Tuning a minibinder against a DUF4176 protein

A phenylalanine on one of the target's helices offers its ring to the binder, with a leucine and a tryptophan further along and a stretch of strands nearby. The target is a DUF4176 domain-containing protein from Lactobacillales, possibly just one domain of it, and the binder is a 77-residue helical minibinder. Every structure and outcome here is a computer prediction, untested at the bench.

Target: MSKILPIGSIVYLNKGNQKLMILNRGVTIHQNKQDVLFDYSAAIYPMGLNPDQLFYFNHEDVDRIVFKGYSDEEEDRFVELYLQWLEENKEKVVKGRTK

Starting binder: GRRRAERRLAALLRRYGLSEETVEAALRLVRRYYGDPHFRAALENALSFASPPDFPRAYGYQLYNNVVLAAIEARNR

Predicted structure:
Amino acid sequence: MSKILPIGSIVYLNKGNQKLMILNRGVTIHQNKQDVLFDYSAAIYPMGLNPDQLFYFNHEDVDRIVFKGYSDEEEDRFVELYLQWLEENKEKVVKGRTK
Amino acid sequence: GRRRAERRLAALLRRYGLSEETVEAALRLVRRYYGDPHFRAALENALSFASPPDFPRAYGYQLYNNVVLAAIEARNR
Repeated sequence: MSKILPIGSIVYLNKGNQKLMILNRGVTIHQNKQDVLFDYSAAIYPMGLNPDQLFYFNHEDVDRIVFKGYSDEEEDRFVELYLQWLEENKEKVVKGRTK
Repeated sequence: GRRRAERRLAALLRRYGLSEETVEAALRLVRRYYGDPHFRAALENALSFASPPDFPRAYGYQLYNNVVLAAIEARNR
């Protein structure tokens, strides 16, 4: 089962060597002349939010989970709703690609 | 249009218990960037995603943060 990571999770990407801390899930941005959705936005750990150094990626781009964020029943419900929203809107929403 | 998007955003943020100051901050971002079609697309996705009536209340700041991220991206364009 693909499991969307909680806020606060710290990861490395397949093509990256920096720890990234997940800050938001389900984020639409404009990229390569297209509005696309990413599972995550993140900042460099431990710097935190920096508008000039935001990272956007999907669960499939995660290479290693250094730390999995706190998860409870509300987090489980959030993930259910997110995945349901993706499925219901799959004809309209284009998932982005990390280069 | 913009006024409908503002009403939807305000209603959801209030449902989630965000302060009137925070609601107004979000609405200012919408007023400033609604002319950008890419901001509009991001805003609509964020509103749609946060719309279910059982969306966890503690996660209401995700809607606000997604509006902020959309505004940052619009500013940087």

That phenylalanine is the target's F78. The binder meets the site with its third helix, its fourth helix and the loop between them. Each variant is built on and compared with the template, the best design so far, which at first is the starting binder.

The first variant is L69R. Binder L69, on helix 4, rests against the target's N24, V27 and L54. As long as L69R is included, the binder is predicted to underperform the template. The arginine keeps N24 and V27 and trades L54 for Y56, while binder I72 loses target P51. A long, charged side chain probably sits poorly on this largely nonpolar patch.

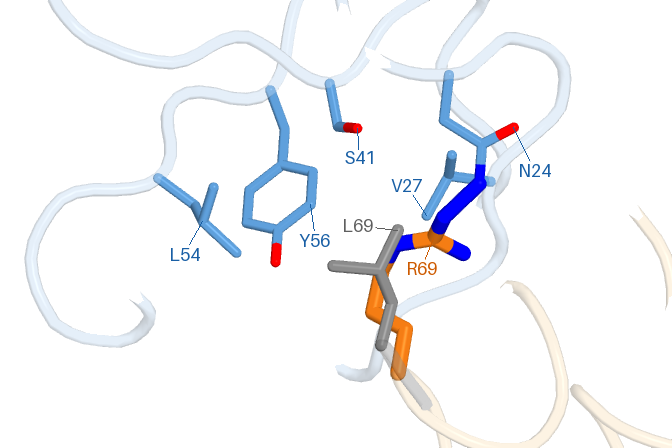
L69R near target N24, V27, L54 and Y56, with the old side chain in gray, the new one in orange and target residues in blue. The close-ups each come from a single predicted structure, whose polar contacts are dashed; some don't hold up in repeat predictions, and the text doesn't count them.

P52R/L69R adds a mutation in the loop, where binder P52 touches target L81. Introduced together, the two give a predicted affinity that is compromised. R52 lies against target W85, hydrogen-bonds to Q84 and forms a salt bridge with E88, while R69 touches V27 and Y56. Since L69R is unfavorable alone, this says little about P52R.

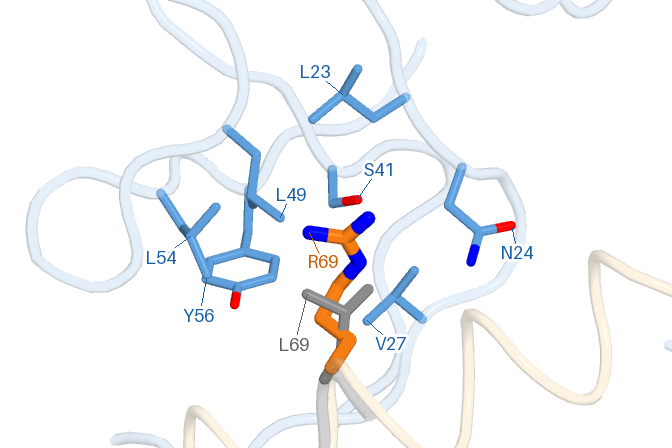
L69R beside target N24, V27, L54 and Y56.

Q62P/L69V changes two helix 4 residues: the same leucine, and Q62, which hydrogen-bonds to the backbone of target R25 and leans on F78. As a result, modelled affinity decreases. V69 touches target V27 and Y56, but P62 only grazes N24 and F78, and the binder's F55 and P56 lose F78. Proline cannot replace glutamine's hydrogen bond and can strain a helix, making it the likelier culprit.

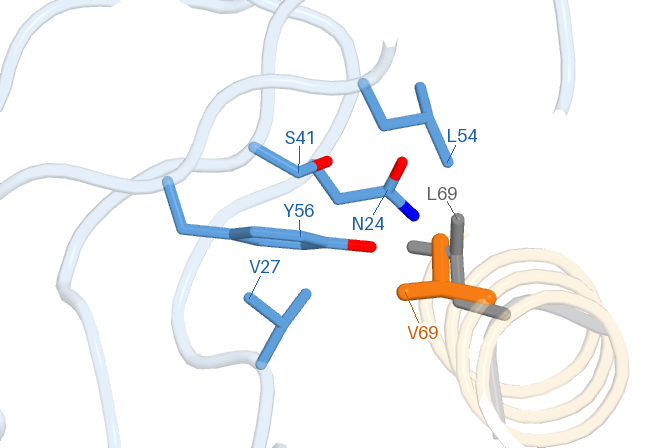
L69V among target N24, V27, L54 and Y56.

L69I/R77G swaps the leucine for its isomer and removes the binder's terminal arginine, which touches target H30. Against the template, the prediction comes out about equivalent. I69 meets target N24, V27 and Y56, and G77 makes no lasting contact. Unless the effects cancel, neither the leucine's exact shape nor the terminal contact matters much.

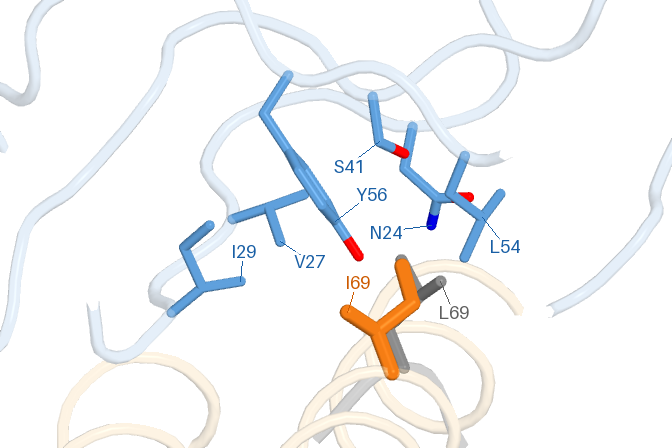
L69I with target N24, V27, L54 and Y56.

H38S/N45M moves to helix 3. Binder H38 both touches and hydrogen-bonds to target H30 and D35, while N45 hydrogen-bonds to target T28 and lies against W85. The binder with this pair is a weaker predicted hit than the template. S38 keeps the hydrogen bonds but fits less snugly against D35, and M45 touches T28 and W85 without the hydrogen bond. Either loss could be responsible.

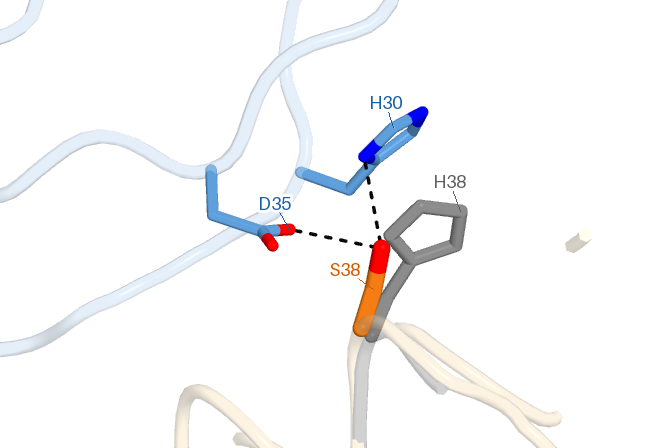
H38S next to target H30 and D35.

V23I alters a helix 2 residue that has no lasting contact with the target. In the prediction, this mutant looks like a wash. The isoleucine also stays clear of the target, as expected so far from the site. A salt bridge appears between binder R75 and target D52, with no evident benefit.

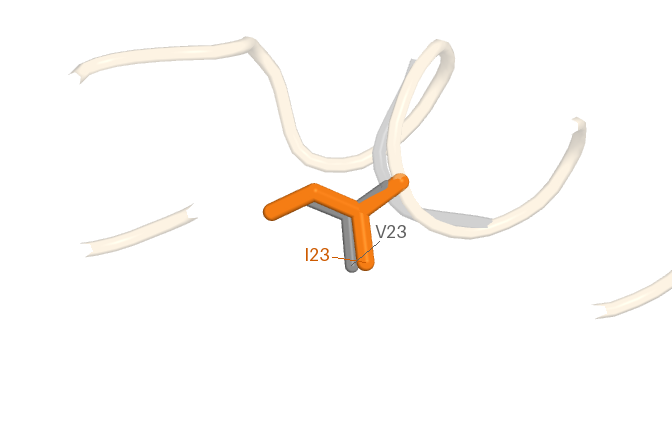
V23I, with no target residue near enough to be drawn.

A41P/Q62P puts prolines in place of binder A41, which touches target D35, and Q62, the partner of target R25 and F78. With both included, the binder is expected to fall short of the template. P41 still touches D35, though binder H38 sits less closely against it. P62 merely brushes target I7 and N24. The lost hydrogen bond or helix strain from either proline could explain this.

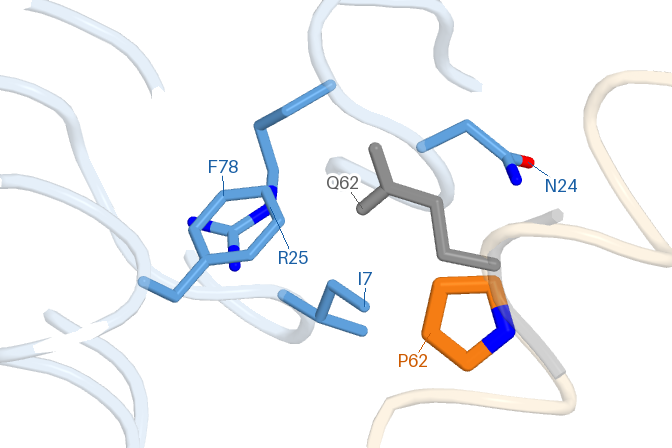
Q62P near target I7, N24, R25 and F78.

P56L/N66D replaces binder P56, which lies against target R77 and F78, and binder N66, which hydrogen-bonds to target N24 and the backbone of G26. Introduced into the binder, the pair severely compromises predicted affinity. The variant cannot be placed reliably on the target, so its contacts are unknown. Losing proline may loosen the loop, and aspartate lacks asparagine's side-chain hydrogen-bond donor, but the effects cannot be separated.

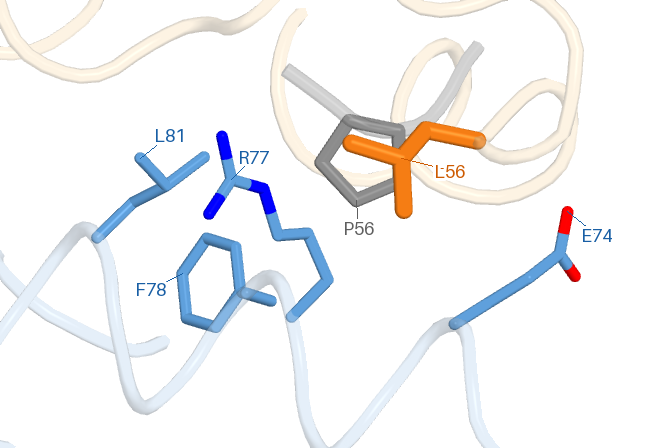
P56L and target E74, R77, F78 and L81.

L69V now appears alone, shortening the leucine that meets target N24, V27 and L54. With this mutation, computed affinity holds. The valine touches V27 and Y56, so a compact nonpolar side chain seems sufficient and the L54 contact dispensable. This also points to the proline as the liability in Q62P/L69V.

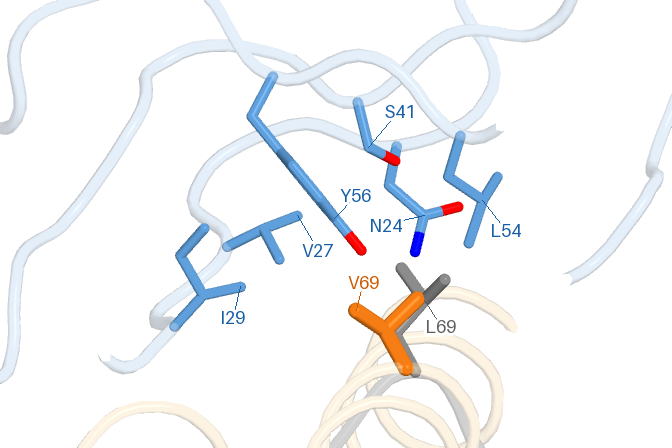
L69V beside target N24, V27, L54 and Y56.

Q62E gives a negative charge to the binder residue that touches target F78 and the R25 backbone. Set against the template, it is predicted to bind better. E62 keeps both interactions, settles against target I7, N24 and R25, and forms a salt bridge with R25. Glutamate has nearly glutamine's shape, so it probably adds charge pairing without spoiling the fit. This variant becomes the template.

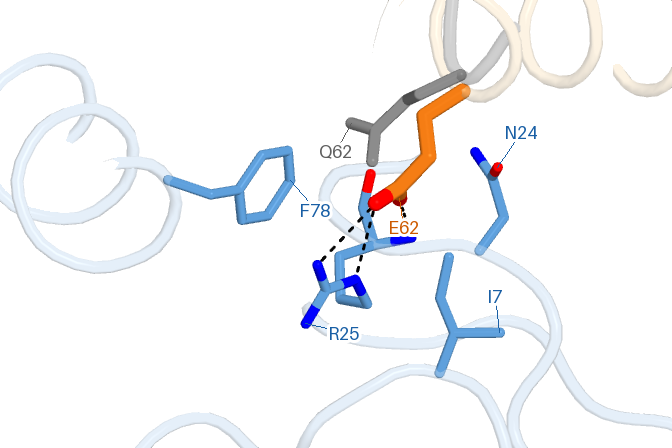
Q62E among target I7, N24, R25 and F78.

V68I/L69R changes binder V68, which makes no lasting target contact, along with the leucine beside target N24, V27 and L54. The resulting binder is a weaker predicted hit than the template. I68 stays out of contact, while R69 touches target V27 and Y56 and hydrogen-bonds to the T28 backbone. That bond apparently does not pay for placing a charge here.

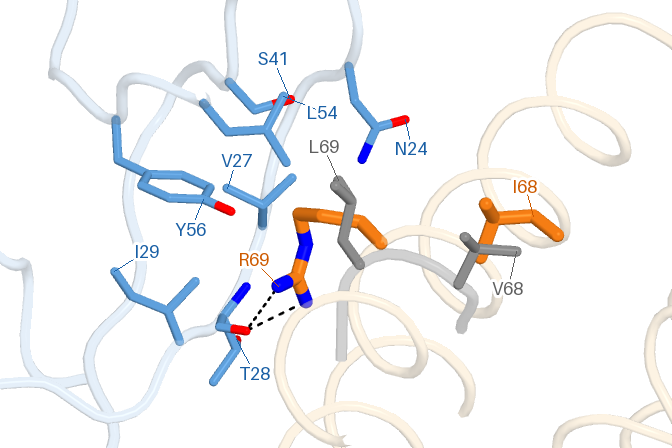
V68I/L69R near target V27, T28, L54 and Y56.

A41T/P52R revisits binder A41, against target D35, and binder P52, against target L81. This mutant looks like an improvement in the prediction. T41 adds a hydrogen bond to D35, and R52 again reaches target Q84, W85 and E88. A hydroxyl suits the aspartate and a positive charge suits the glutamate, but neither mutation is tested alone, so the credit belongs to the pair. Both enter the template.

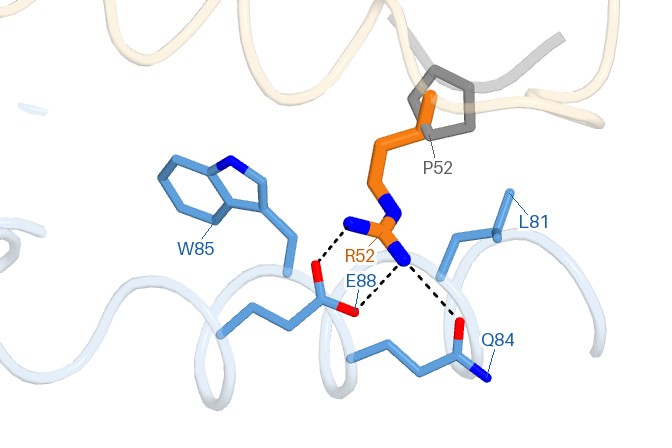
P52R with target L81, Q84, W85 and E88.

V68I/L69R returns on this new template, again replacing a valine out of contact and the leucine on the target's V27 patch. As long as the pair is included, the binder is expected to trail the template. R69 now touches target V27 and Y56 and hydrogen-bonds to S41, while binder N66 bonds to target N24 through the backbone instead. The arginine finds different partners in different variants, which suggests that none suits it well.

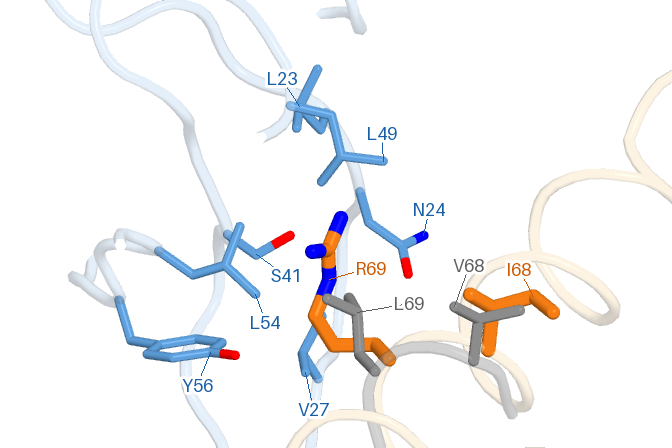
V68I/L69R beside target V27, S41, L54 and Y56.

N45V replaces the binder asparagine that hydrogen-bonds to target T28 and touches W85. Introduced alone, it gives a predicted affinity that is badly compromised. No dependable binding arrangement emerges. Valine, like the earlier methionine, cannot make that hydrogen bond, and its branched shape may also fit poorly. A polar side chain seems important here.

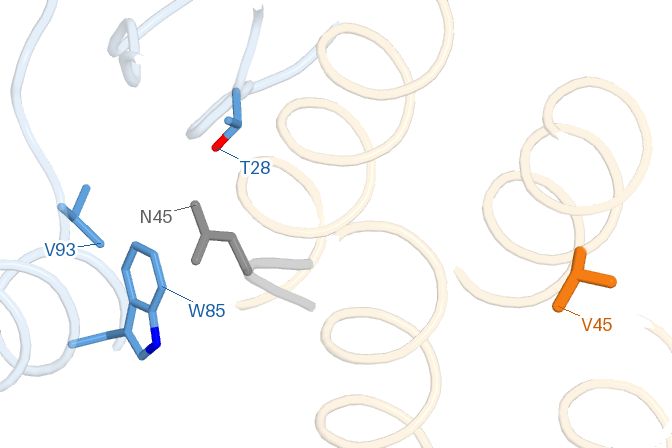
N45V near target T28, W85 and V93, with the variant laid onto the earlier design's pose.

Y59E/E62L changes binder Y59, which lies against target E74, E75 and F78 and hydrogen-bonds to E75, and binder E62, the salt-bridge partner of target R25. As a result, modelled affinity drops sharply. Both new residues still touch F78, but E59 brings a negative charge close to E75, and L62 loses the bonds to R25. Repulsion and lost polar contacts probably both contribute.

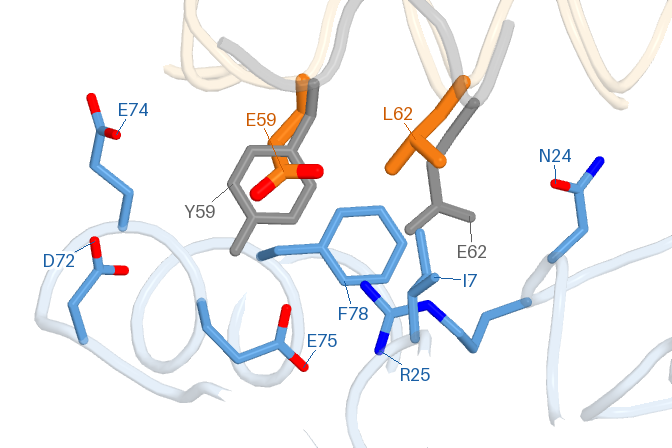
Y59E/E62L among target R25, E74, E75 and F78.

R52K/N65L replaces binder R52, which engages target Q84, W85 and E88, and binder N65, which only skims target L23 and N24. Compared with the template, the computed binding is better. K52 gives up Q84 but keeps W85 and the E88 salt bridge and touches L81. L65 settles against L23 and N24. Added nonpolar contact at either position could account for the gain, and the pair is carried into the template.

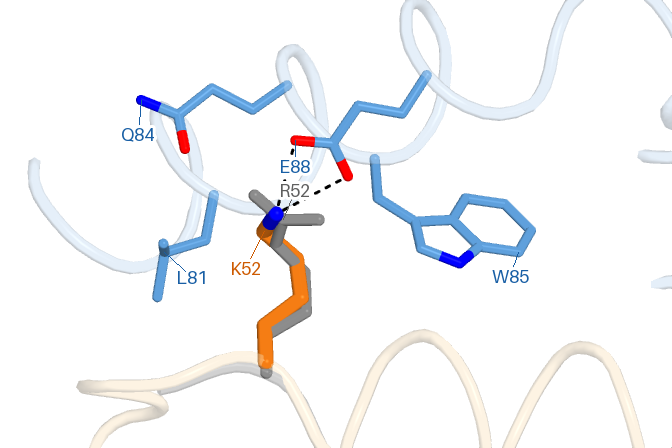
R52K next to target L81, Q84, W85 and E88.

L65R/R77K changes that new leucine, against target L23 and N24, and the binder's terminal arginine, against target H30. The binder with both is predicted to be a weaker hit. R65 hydrogen-bonds to N24 and the L23 backbone but loses the nonpolar contact with L23, and binder N66 loses its bond to target G26. K77 scarcely reaches H30. Since glycine at 77 was tolerated alongside L69I, position 65 is the likelier cause.

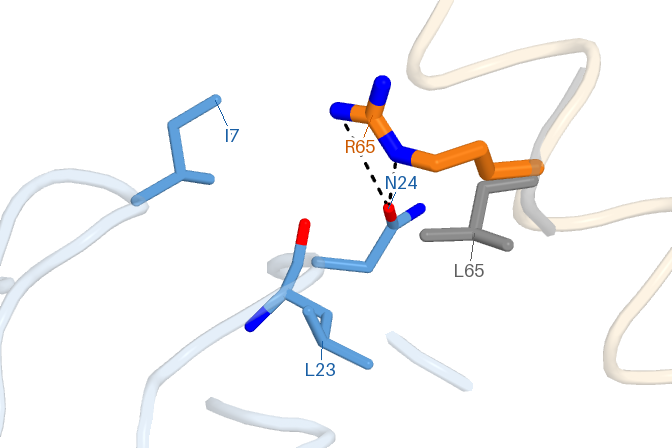
L65R near target I7, L23 and N24.

H38R/L69Y enlarges binder H38, bonded to target H30 and D35, and binder L69, now touching target V27 and L54. In the prediction, this mutant looks like a long step backward. R38 touches H30 but loses the hydrogen bonds. Y69 adds contact with target N24 and a hydrogen bond to S41, yet binder L65 loses target L23 and N66 loses G26. The bulky ring may displace helix 4, though the loss at 38 could matter as much.

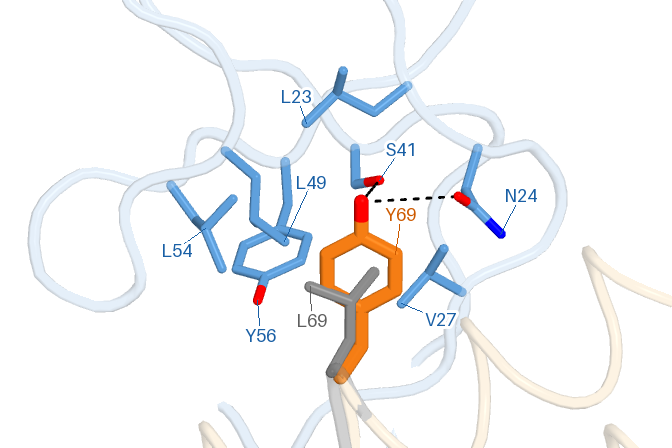
L69Y among target N24, V27, S41 and L54.

P53F puts an aromatic ring in the binder's loop, where P53 only grazes target R77 and L81. With P53F included, the binder is predicted to fall far behind the template. F53 does reach target F78 and L81, but binder F55 and P56 lose F78, and N66 loses target G26. The ring seems to displace its neighbors, and the proline may have been holding the loop in shape.

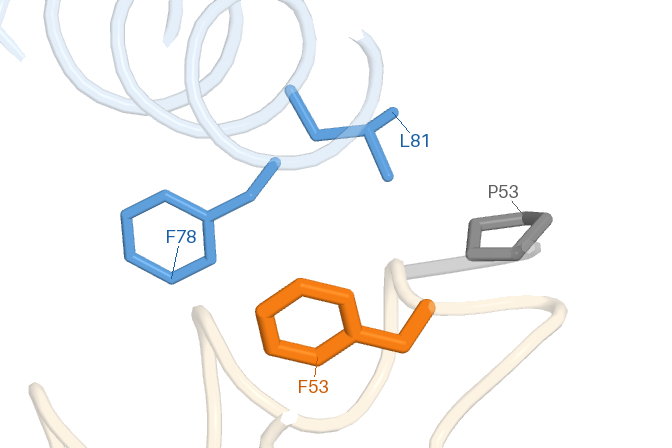
P53F against target F78 and L81, with the old binder laid onto the new pose.

The best design is therefore the template made by R52K/N65L, which differs from the start by A41T/P52K/Q62E/N65L. It is predicted to bind far better than the starting binder, with a confidently modelled interface.

Final binder: GRRRAERRLAALLRRYGLSEETVEAALRLVRRYYGDPHFRTALENALSFASKPDFPRAYGYELYLNVVLAAIEARNR

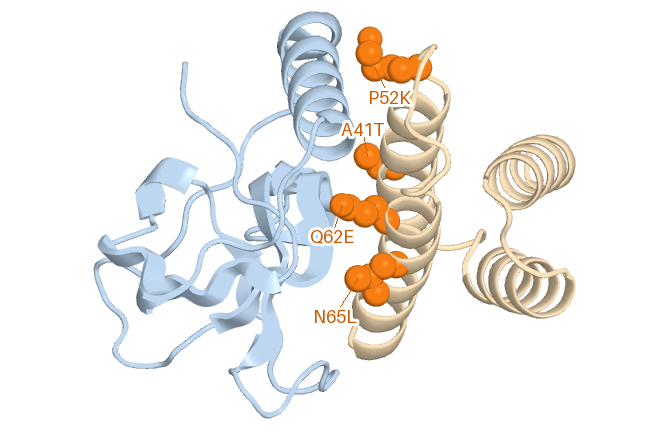
The whole final complex, with the target in pale blue, the binder in pale orange and side chains that differ from the start as orange spheres.

On the target's helical side, the predictions favor covering F78, L81 and W85 with the aromatic and proline residues already in place, including binder F49, F55, P56 and Y59. They also favor complementary charges: glutamate at binder 62 for target R25, the best-isolated gain, and, less certainly, lysine or arginine at binder 52 for target E88.

Along the target's strands, they favor keeping binder N45 for its hydrogen bond to T28. Evidence from paired mutations supports binder H38 and T41 near target D35, N66 near target N24 and G26, and leucine at 65 against target L23. Binder 69 does best with leucine, valine or isoleucine against target V27.

The predictions disfavor arginine at binder 69, proline at 62, nonpolar residues at 45 and phenylalanine at 53, and probably also an acid at 59 or arginine at 65. A new contact tends to help only when its chemistry matches the target and the neighboring contacts survive.